The target is thiamin-phosphate pyrophosphorylase from Bacteroidales.

Target sequence: MTNLLFITHRTERYSYFESACMALEGGCKWIQLRMKDAPLEETEAVARRLKPLCKAQSAVLMIDDHVELAKKLRLDGVHLGRHDMPVEQARKVLGAGYIIGGTANTFEDIVRCYRAGADYLASVPFVLPQPNRI

Starting nanobody, numbered sequentially along the chain: DVQLQASGGGSVQAGGSLRLSCVASQNLDDFQMLGWYRQVPGSQRERVALIIDEKINYAGSVEGRFTISRDNAKNSIYLQMNNLKPEDSAVYYCRATNSKIYWGQGTQVTVSS

The two are predicted to dock like this:
């Protein structure tokens, strides 16, 4: 099965939650909950609602940045950007049972992140003025 | 332990209307997603209409002709189908989703030319 990652976003028509639900309806099995500029309380509320839906549909639920929330809610993993908690520290907090994704823009970053315990990495194009976009 | 009972299918000429009903064995507020799907033999089951919280999503092929609604007092979901076309012929299934996915048994809709 193809590993299609859906990163949540809000549109004029759909909330973050609704966008994730539509992705699950379309057959996506990897959901990364990312709620730009949202309060932690709001992010937690959405994650709590998505967890059982992802489980019902055999989908992985990742959260962006919020390592302690991933642990609190027992999500499947976390994705960490350049300015988020370092991968090594997140592995210490979460232990072996969580998926940790990192962000790498250079070969040195790739080596460092995998040595620190990342399970996968994402990168951004060097040519575009769009760092951290997926 | 959750049961969905779909009904209201039948035969109708093109241009006609039908209203499908689906009764759940418990309160509809227990589900985050409610919807109608349809399937023709040999094809995958396809989405017709969804309710996610208060938002409604329709397949493009039925938008403007079909209306999904709910009545929490009756634990019921409805699909009003207007201006029916032969390509709308299918078995229609209601679905409700929370920590599990629940399907109704389906109701046949047949639209003749």
């Amino acid at each position: 099965m193809t590993n299609l990652l859906f990163i949540t976003h809000r549109t004029e028509r759909y909330s973050y939650f609704e966008s994730a639900c539509m992705a699950l309806e379309g057959g996506c099995k990897w959901i990364q909950l990312r709620m730009k500029d949202a309060p932690l309380e709001e992010t937690e509320a959405v994650a709590r609602r998505l967890k059982p839906l992802c489980k019902a549909q055999s989908a992985v639920l990742m959260i962006d940045d919020h390592v302690e929330l991933a642990k609190k809610l027992r999500l499947d993993g976390v994705h960490l950007g350049r300015h988020d908690m370092p991968v090594e520290q997140a592995r210490k907090v979460l232990g072996a049972g969580y998926i940790i994704g990192g962000t790498a823009n250079t070969f040195e970053d790739i080596v460092r992140c995998y040595r620190a315990g990342a399970d996968y990495l994402a990168s951004v194009p060097f040519v575009l003025p769009q760092p951290n976009r997926i | 332990d959750v049961q969905l009972q779909a009904s209201g299918g039948g035969s109708v000429q093109a241009g006609g209307s039908l209203r499908l009903s689906c009764v759940a064995s418990q309160n509809l507020d227990d589900f985050q997603m409610l919807g109608w799907y349809r399937q023709v033999p040999g094809s995958q089951r396809e989405r017709v209409a969804l309710i996610i919280d208060e938002k409604i999503n329709y397949a493009g092929s039925v938008e403007g002709r079909f209306t999904i609604s709910r009545d929490n007092a009756k634990n019921s979901i409805y699909l009003q189908m207007n201006n029916l076309k032969p390509e709308d012929s299918a078995v229609y299934y209601c679905r409700a989703t929370n920590s599990k996915i629940y399907w109704g048994q389906g109701t046949q809709v047949t639209v003749s030319s």

None of these binders has been made or tested, so every structure and binding effect here is a prediction.

## Position 97

What happens on changing the binder's threonine 97 to glutamate? In the starting design, this CDR3 residue only grazes the target's Leu53 and Gln57.

Result: Predicted affinity decreases sharply, and the mutant has no reliable modelled pose. A charged group may be hard to accommodate beside the target's nonpolar Leu53. The starting design remains the parent sequence, the best so far and the basis for the next mutant.

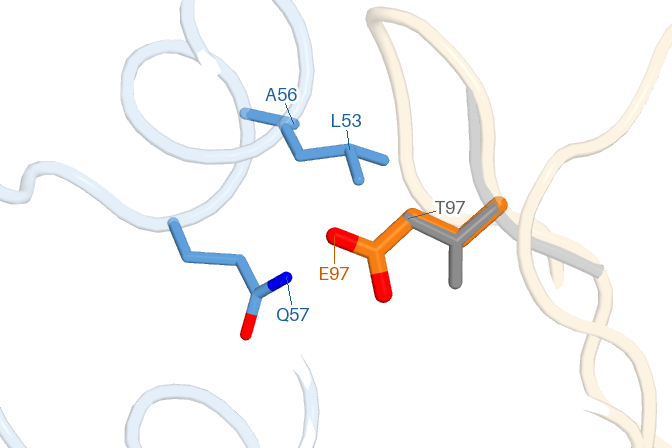
Threonine 97 to glutamate, overlaid on the parent's pose, with the old side chain gray, the new one orange, and target residues Leu53, Ala56 and Gln57 blue. Only one of the repeated predictions is pictured each time, with dashes for its possible hydrogen bonds; some don't hold up in repeat predictions, and the text doesn't count them.

## Positions 29, 32 and 99

How does the binder respond to changing aspartate 29 to glutamate, glutamine 32 to leucine and serine 99 to aspartate? In CDR1, Asp29 makes no lasting contact, while Gln32 rests against the target's Phe17 and Leu53. In CDR3, Ser99 brushes the target's Pro52 and Ala56.

Result: The combination is predicted to improve binding and becomes the parent sequence. Leu32 meets the target's Arg49 and Leu53, Asp99 settles against its Pro52, and Glu29 still has no steady partner. Leucine plausibly suits this largely nonpolar patch, though no single replacement can take the credit.

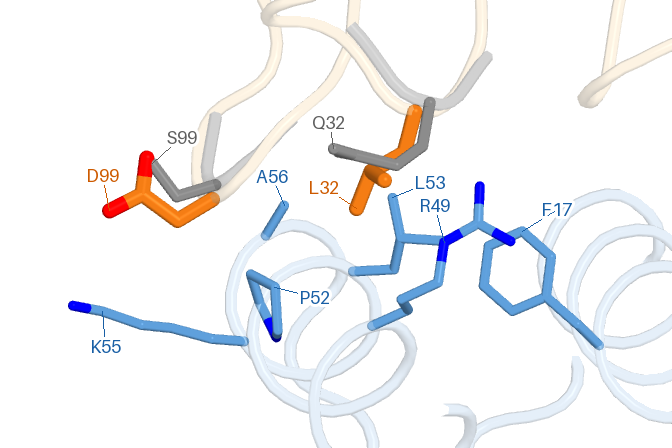
Glutamine 32 to leucine and serine 99 to aspartate, with target residues Phe17, Arg49, Pro52, Leu53 and Ala56.

## Position 97 again

What does changing threonine 97 to isoleucine do? In the current parent sequence, Thr97 lies against the target's Leu53.

Result: Predicted affinity increases, and Ile97 is carried forward. Its partner is still the target's Leu53. Isoleucine keeps threonine's branched shape but trades the hydroxyl for hydrocarbon, which probably makes it a better neighbor for leucine. That reading also fits glutamate's poor showing here.

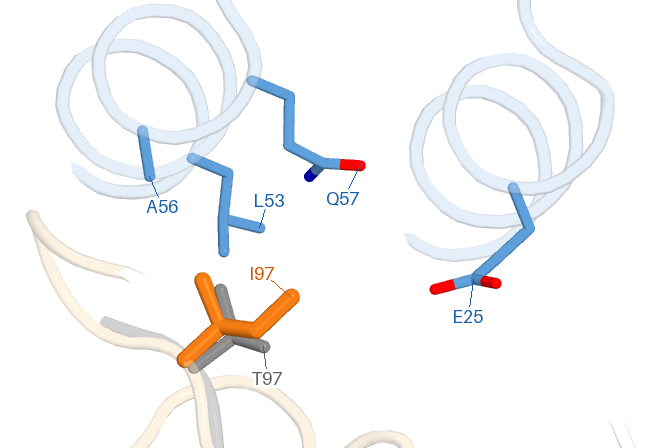
Threonine 97 to isoleucine, with target residues Glu25, Leu53, Ala56 and Gln57.

## Position 32

What follows from changing leucine 32 to phenylalanine? The binder's Leu32 touches the target's Arg49 and Leu53.

Result: This replacement is predicted to impair binding, so leucine stays. Phe32 keeps both partners and also reaches the target's Phe17 and Pro52, so the contacts alone do not explain the decline. The rigid ring may fit less comfortably than leucine.

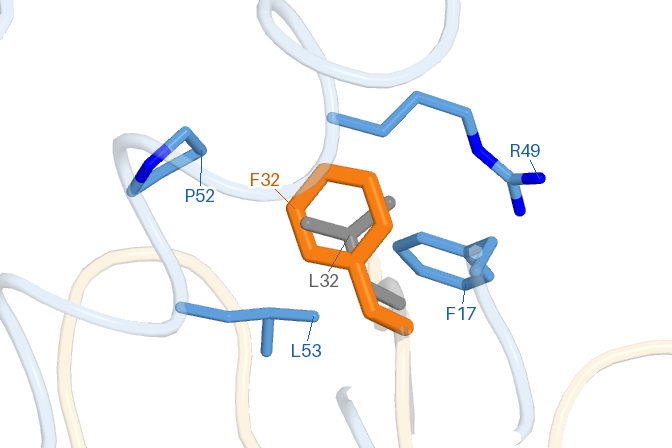
Leucine 32 to phenylalanine, with target residues Phe17, Arg49, Pro52 and Leu53.

## Positions 50 and 53

What if a mutant changes leucine 50 to valine and aspartate 53 to tyrosine, both in CDR2? Leu50 lies against the target's Met22 and Glu25. The binder's Asp53 forms a salt bridge with the target's Arg49 but also sits near its negatively charged Glu18.

Result: Predicted affinity decreases steeply, with no dependable pose, and neither replacement is kept. Tyrosine cannot form the salt bridge and valine has a shorter reach than leucine, so either could contribute.

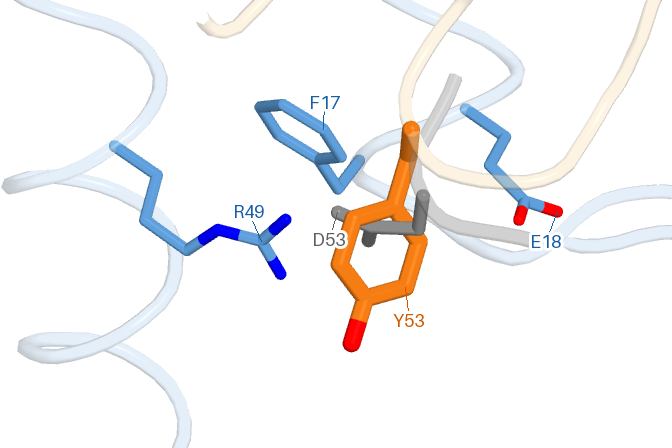
Aspartate 53 to tyrosine, with target residues Phe17, Glu18 and Arg49.

## Positions 57 and 99

How does changing asparagine 57 to histidine and aspartate 99 to leucine play out? Asn57, in CDR2, hydrogen bonds to the target's Tyr14 and touches its Met22. Asp99 rests on the target's Pro52.

Result: The pair is predicted to impair binding severely and is dropped. The mutant cannot be placed on the target with confidence. Histidine's ring might disturb the hydrogen bond, but its effect cannot be separated from the loss of Asp99.

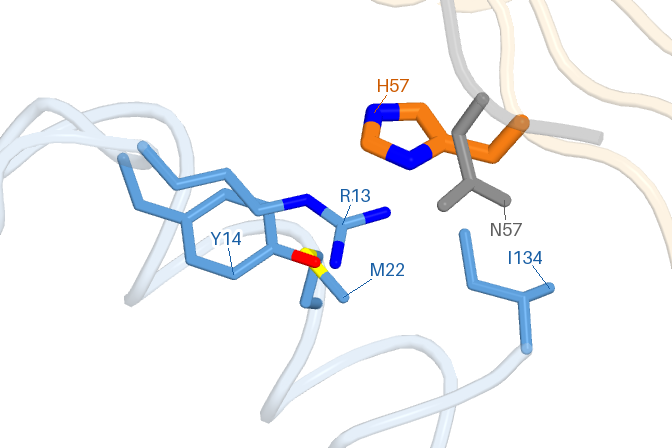
Asparagine 57 to histidine, with target residues Arg13, Tyr14 and Met22.

## Positions 56 and 57

What comes of changing isoleucine 56 to arginine and asparagine 57 to aspartate? Ile56 has no steady contact with the target, while Asn57 has its hydrogen bond to the target's Tyr14 and leans on the target's Met22.

Result: Predicted affinity increases, and both replacements join the parent sequence. Asp57 keeps asparagine's contacts, and Arg56 makes no lasting ones, so the contacts leave the gain unexplained. A charged carboxylate may accept a stronger hydrogen bond from tyrosine, though arginine could also contribute indirectly.

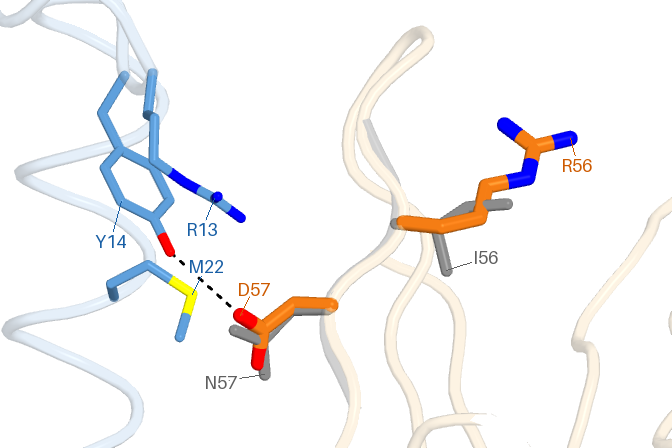
Isoleucine 56 to arginine and asparagine 57 to aspartate, with target residues Arg13, Tyr14 and Met22.

## Positions 50, 52 and 97

What is the effect of changing leucine 50 to asparagine, isoleucine 52 to valine and isoleucine 97 to alanine? Leu50 contacts the target's Met22 and Glu25, Ile52 in CDR2 covers the target's Phe17 and Cys21, and Ile97 meets the target's Leu53.

Result: A large decrease in predicted affinity leaves the parent sequence unchanged. No trustworthy pose emerges. Each replacement removes hydrocarbon from the interface, so together they probably leave the target's nonpolar surface poorly covered.

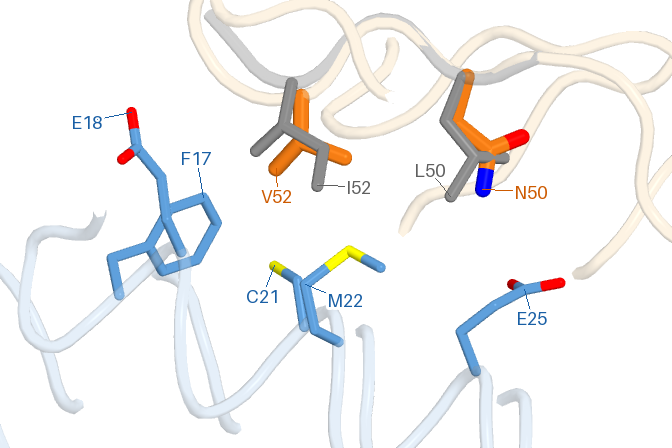
Leucine 50 to asparagine and isoleucine 52 to valine, overlaid on the parent's pose, with target residues Phe17, Cys21, Met22 and Glu25.

## Positions 32, 99 and 101

How does a mutant fare with leucine 32 to threonine, aspartate 99 to isoleucine and isoleucine 101 to leucine? In the current parent sequence, Leu32 nestles among the target's Phe17, Arg49, Pro52 and Leu53. Asp99 and Ile101 touch the target's Pro52 and Ala56, respectively.

Result: These replacements are predicted to impair binding greatly and are discarded. Thr32 retains only the target's Phe17 and Leu53, while Ile99 and Leu101 merely skim the surface. Elsewhere, Leu50 loses the target's Met22 and Ile97 loses its Leu53, suggesting that the interface loosens beyond the replaced positions.

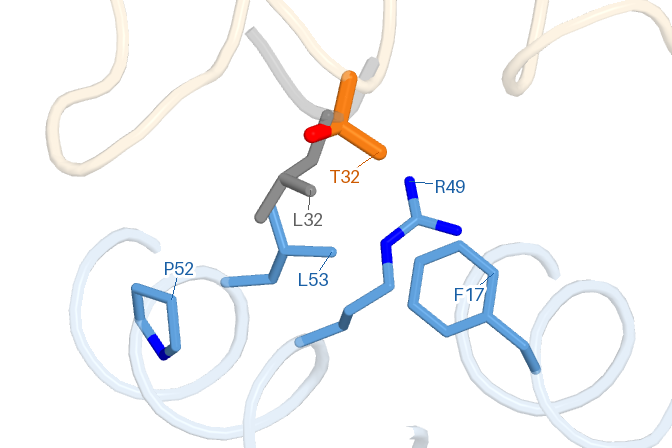
Leucine 32 to threonine, with target residues Phe17, Arg49, Pro52 and Leu53.

## Position 52

What happens when the sole replacement is isoleucine 52 to proline? Ile52 sits against Phe17 and Cys21 on a target helix.

Result: Predicted affinity decreases markedly, the pose is uncertain, and isoleucine is retained. Proline restricts the backbone and folds its side chain back into a ring, so it may both distort CDR2 and fall short of the helix.

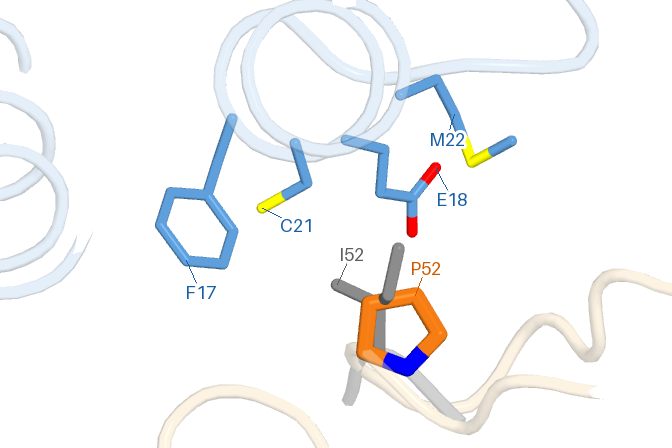
Isoleucine 52 to proline, overlaid on the parent's pose, with target residues Phe17, Glu18, Cys21 and Met22.

## Positions 53 and 97

What about changing aspartate 53 to glutamine and isoleucine 97 to threonine? The binder's Asp53 pairs its charge with the target's Arg49, and Ile97 leans on the target's Leu53.

Result: The mutant is predicted to impair binding substantially and is set aside. Gln53 touches the target's Phe17 and hydrogen bonds to its Arg49, but the salt bridge is gone. Thr97 still meets the target's Leu53, while Leu32 and Leu50 lose the target's Arg49 and Met22, respectively. Undoing the earlier gain at position 97 probably accounts for part of the decline, and the lost charge pair may add to it.

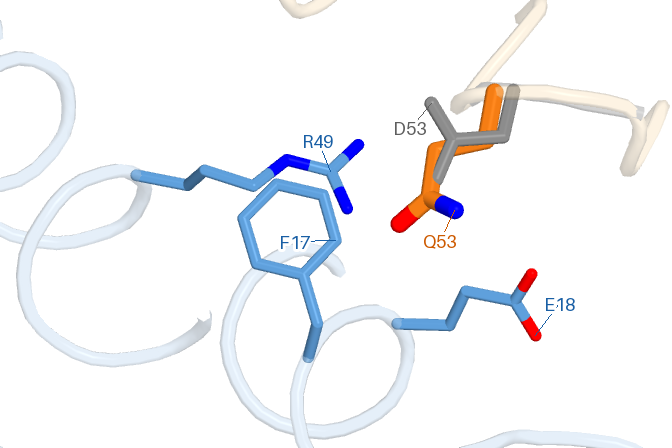
Aspartate 53 to glutamine, with target residues Phe17, Glu18 and Arg49.

## Position 52 again

How does the interface respond to changing isoleucine 52 to phenylalanine? Ile52's partners on the target are Phe17 and Cys21.

Result: There is a steep decrease in predicted affinity, so Ile52 stays. Phe52 contacts the target's Glu18, Cys21 and Met22 but leaves its Phe17, which the binder's Asp53 now touches. Leu50 loses the target's Met22, suggesting that the ring crowds out a neighbor. Taken with the proline mutant, this points to a site that is particular about shape.

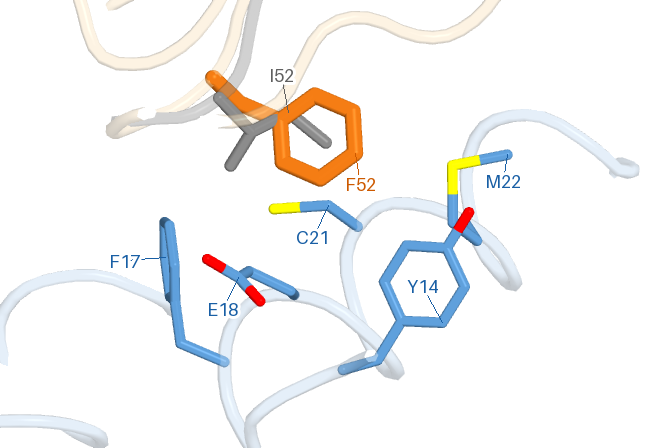
Isoleucine 52 to phenylalanine, with target residues Phe17, Glu18, Cys21 and Met22.

## Position 57

What does changing aspartate 57 to serine do on its own? Asp57 hydrogen bonds to the target's Tyr14 and rests against its Met22.

Result: Serine is predicted to impair binding and is not kept. It still touches the target's Met22, but the hydrogen bond disappears, which is the likeliest cause. Other contacts shift too: Ile52 gains the target's Met22, Asp53 gains its Phe17, and Leu32 loses its Pro52.

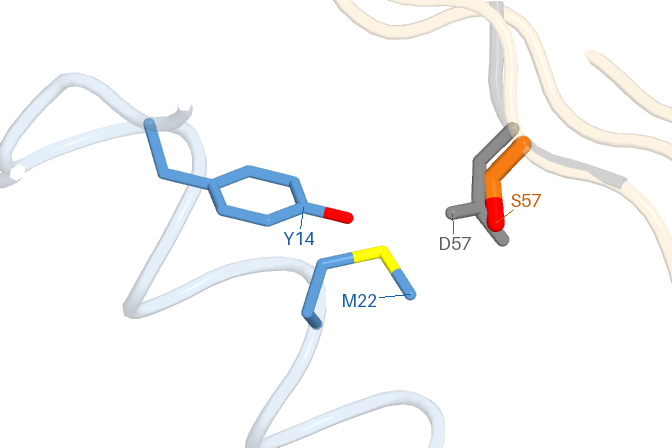
Aspartate 57 to serine, with target residues Tyr14 and Met22.

## Positions 50, 57 and 99

What results from changing leucine 50 to valine, aspartate 57 to asparagine and aspartate 99 to asparagine? Leu50 spans the target's Met22 and Glu25, Asp57 engages its Tyr14 and Met22, and Asp99 touches its Pro52.

Result: Predicted affinity decreases greatly, and the parent sequence stands. Both asparagines preserve the aspartates' contacts, whereas Val50 hardly reaches leucine's partners. Leu32 loses the target's Pro52, Ile52 gains its Met22, and the binder's Lys55 trades contact with the target's Tyr14 for a salt bridge to its Glu18. Looser packing at position 50 is a plausible cause, although removing the negative charges may matter too.

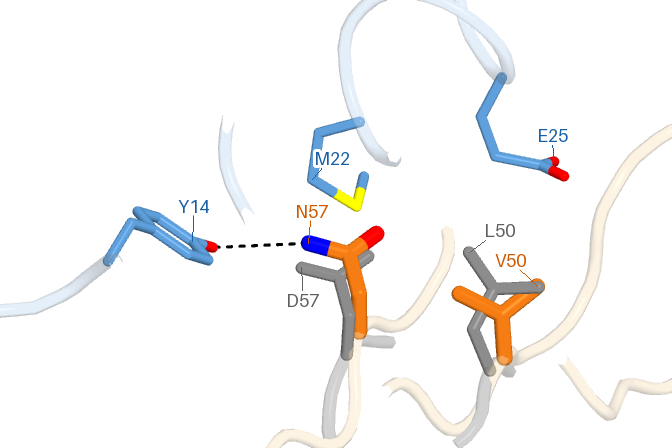
Leucine 50 to valine and aspartate 57 to asparagine, with target residues Tyr14, Met22 and Glu25.

## Positions 50, 53 and 101

What if the replacements are leucine 50 to histidine, aspartate 53 to serine and isoleucine 101 to proline? Leu50 rests on the target's Met22 and Glu25, Asp53 forms the salt bridge to its Arg49, and Ile101 contacts its Ala56.

Result: Together they are predicted to impair binding severely, and none is carried forward. Without a reliable pose, the cause is open: a polar ring at position 50, the missing charge at 53 and a constrained backbone at 101 could each play a part.

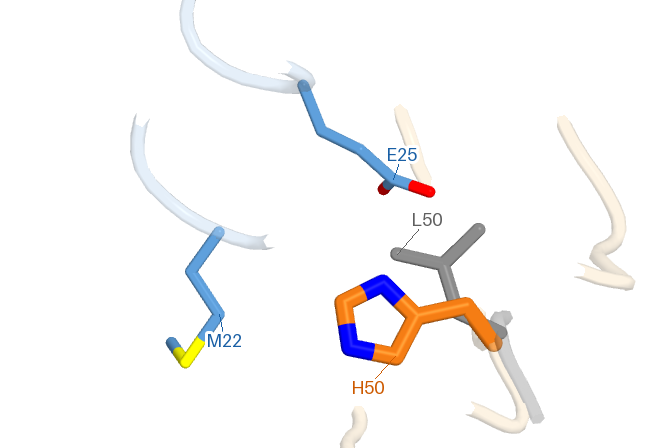
Leucine 50 to histidine, with target residues Met22 and Glu25.

## What this target wants

The best design is the parent sequence established by the mutant at positions 56 and 57. It differs from the start by carrying Glu29, Leu32, Arg56, Asp57, Ile97 and Asp99. Its predicted affinity is far higher, and its interface is modelled with confidence.

Final sequence: DVQLQASGGGSVQAGGSLRLSCVASQNLEDFLMLGWYRQVPGSQRERVALIIDEKRDYAGSVEGRFTISRDNAKNSIYLQMNNLKPEDSAVYYCRAINDKIYWGQGTQVTVSS

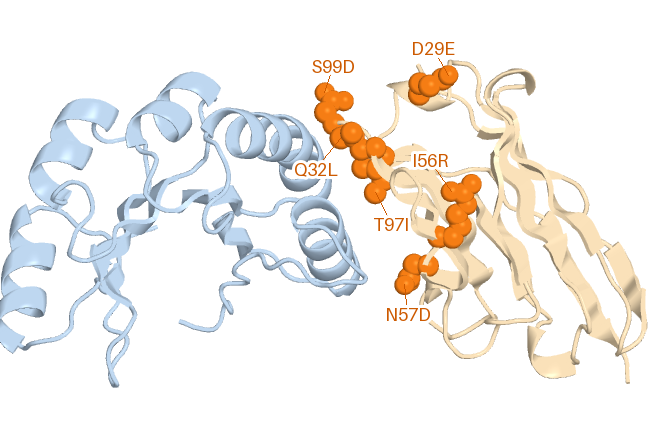
The whole final complex, with the target pale blue, the binder pale orange, and side chains that differ from the start as orange spheres.

The predictions favor medium-sized, branched, nonpolar side chains against the target's helices: Leu32 and Ile97 around the target's Leu53, Ile52 on its Phe17 and Cys21, and Leu50 on its Met22 and Glu25. Single replacements support the choices at positions 32, 52 and 97. Leu50, Asp53, Asp99 and Ile101 change only in combinations, so the case for each is less direct.

Around that core, the predictions favor a hydrogen bond acceptor at position 57 that reaches the target's Tyr14, and probably a negative charge at 53 facing its Arg49. The binder's Tyr37 and Arg95 hold the target's Glu25 through a hydrogen bond and a salt bridge, though no mutant probes them.

The replacements to avoid, on these predictions, are phenylalanine at 32 or 52, proline at 52, glutamate at 97, serine at 57, and combinations that trim the nonpolar core or make it more polar.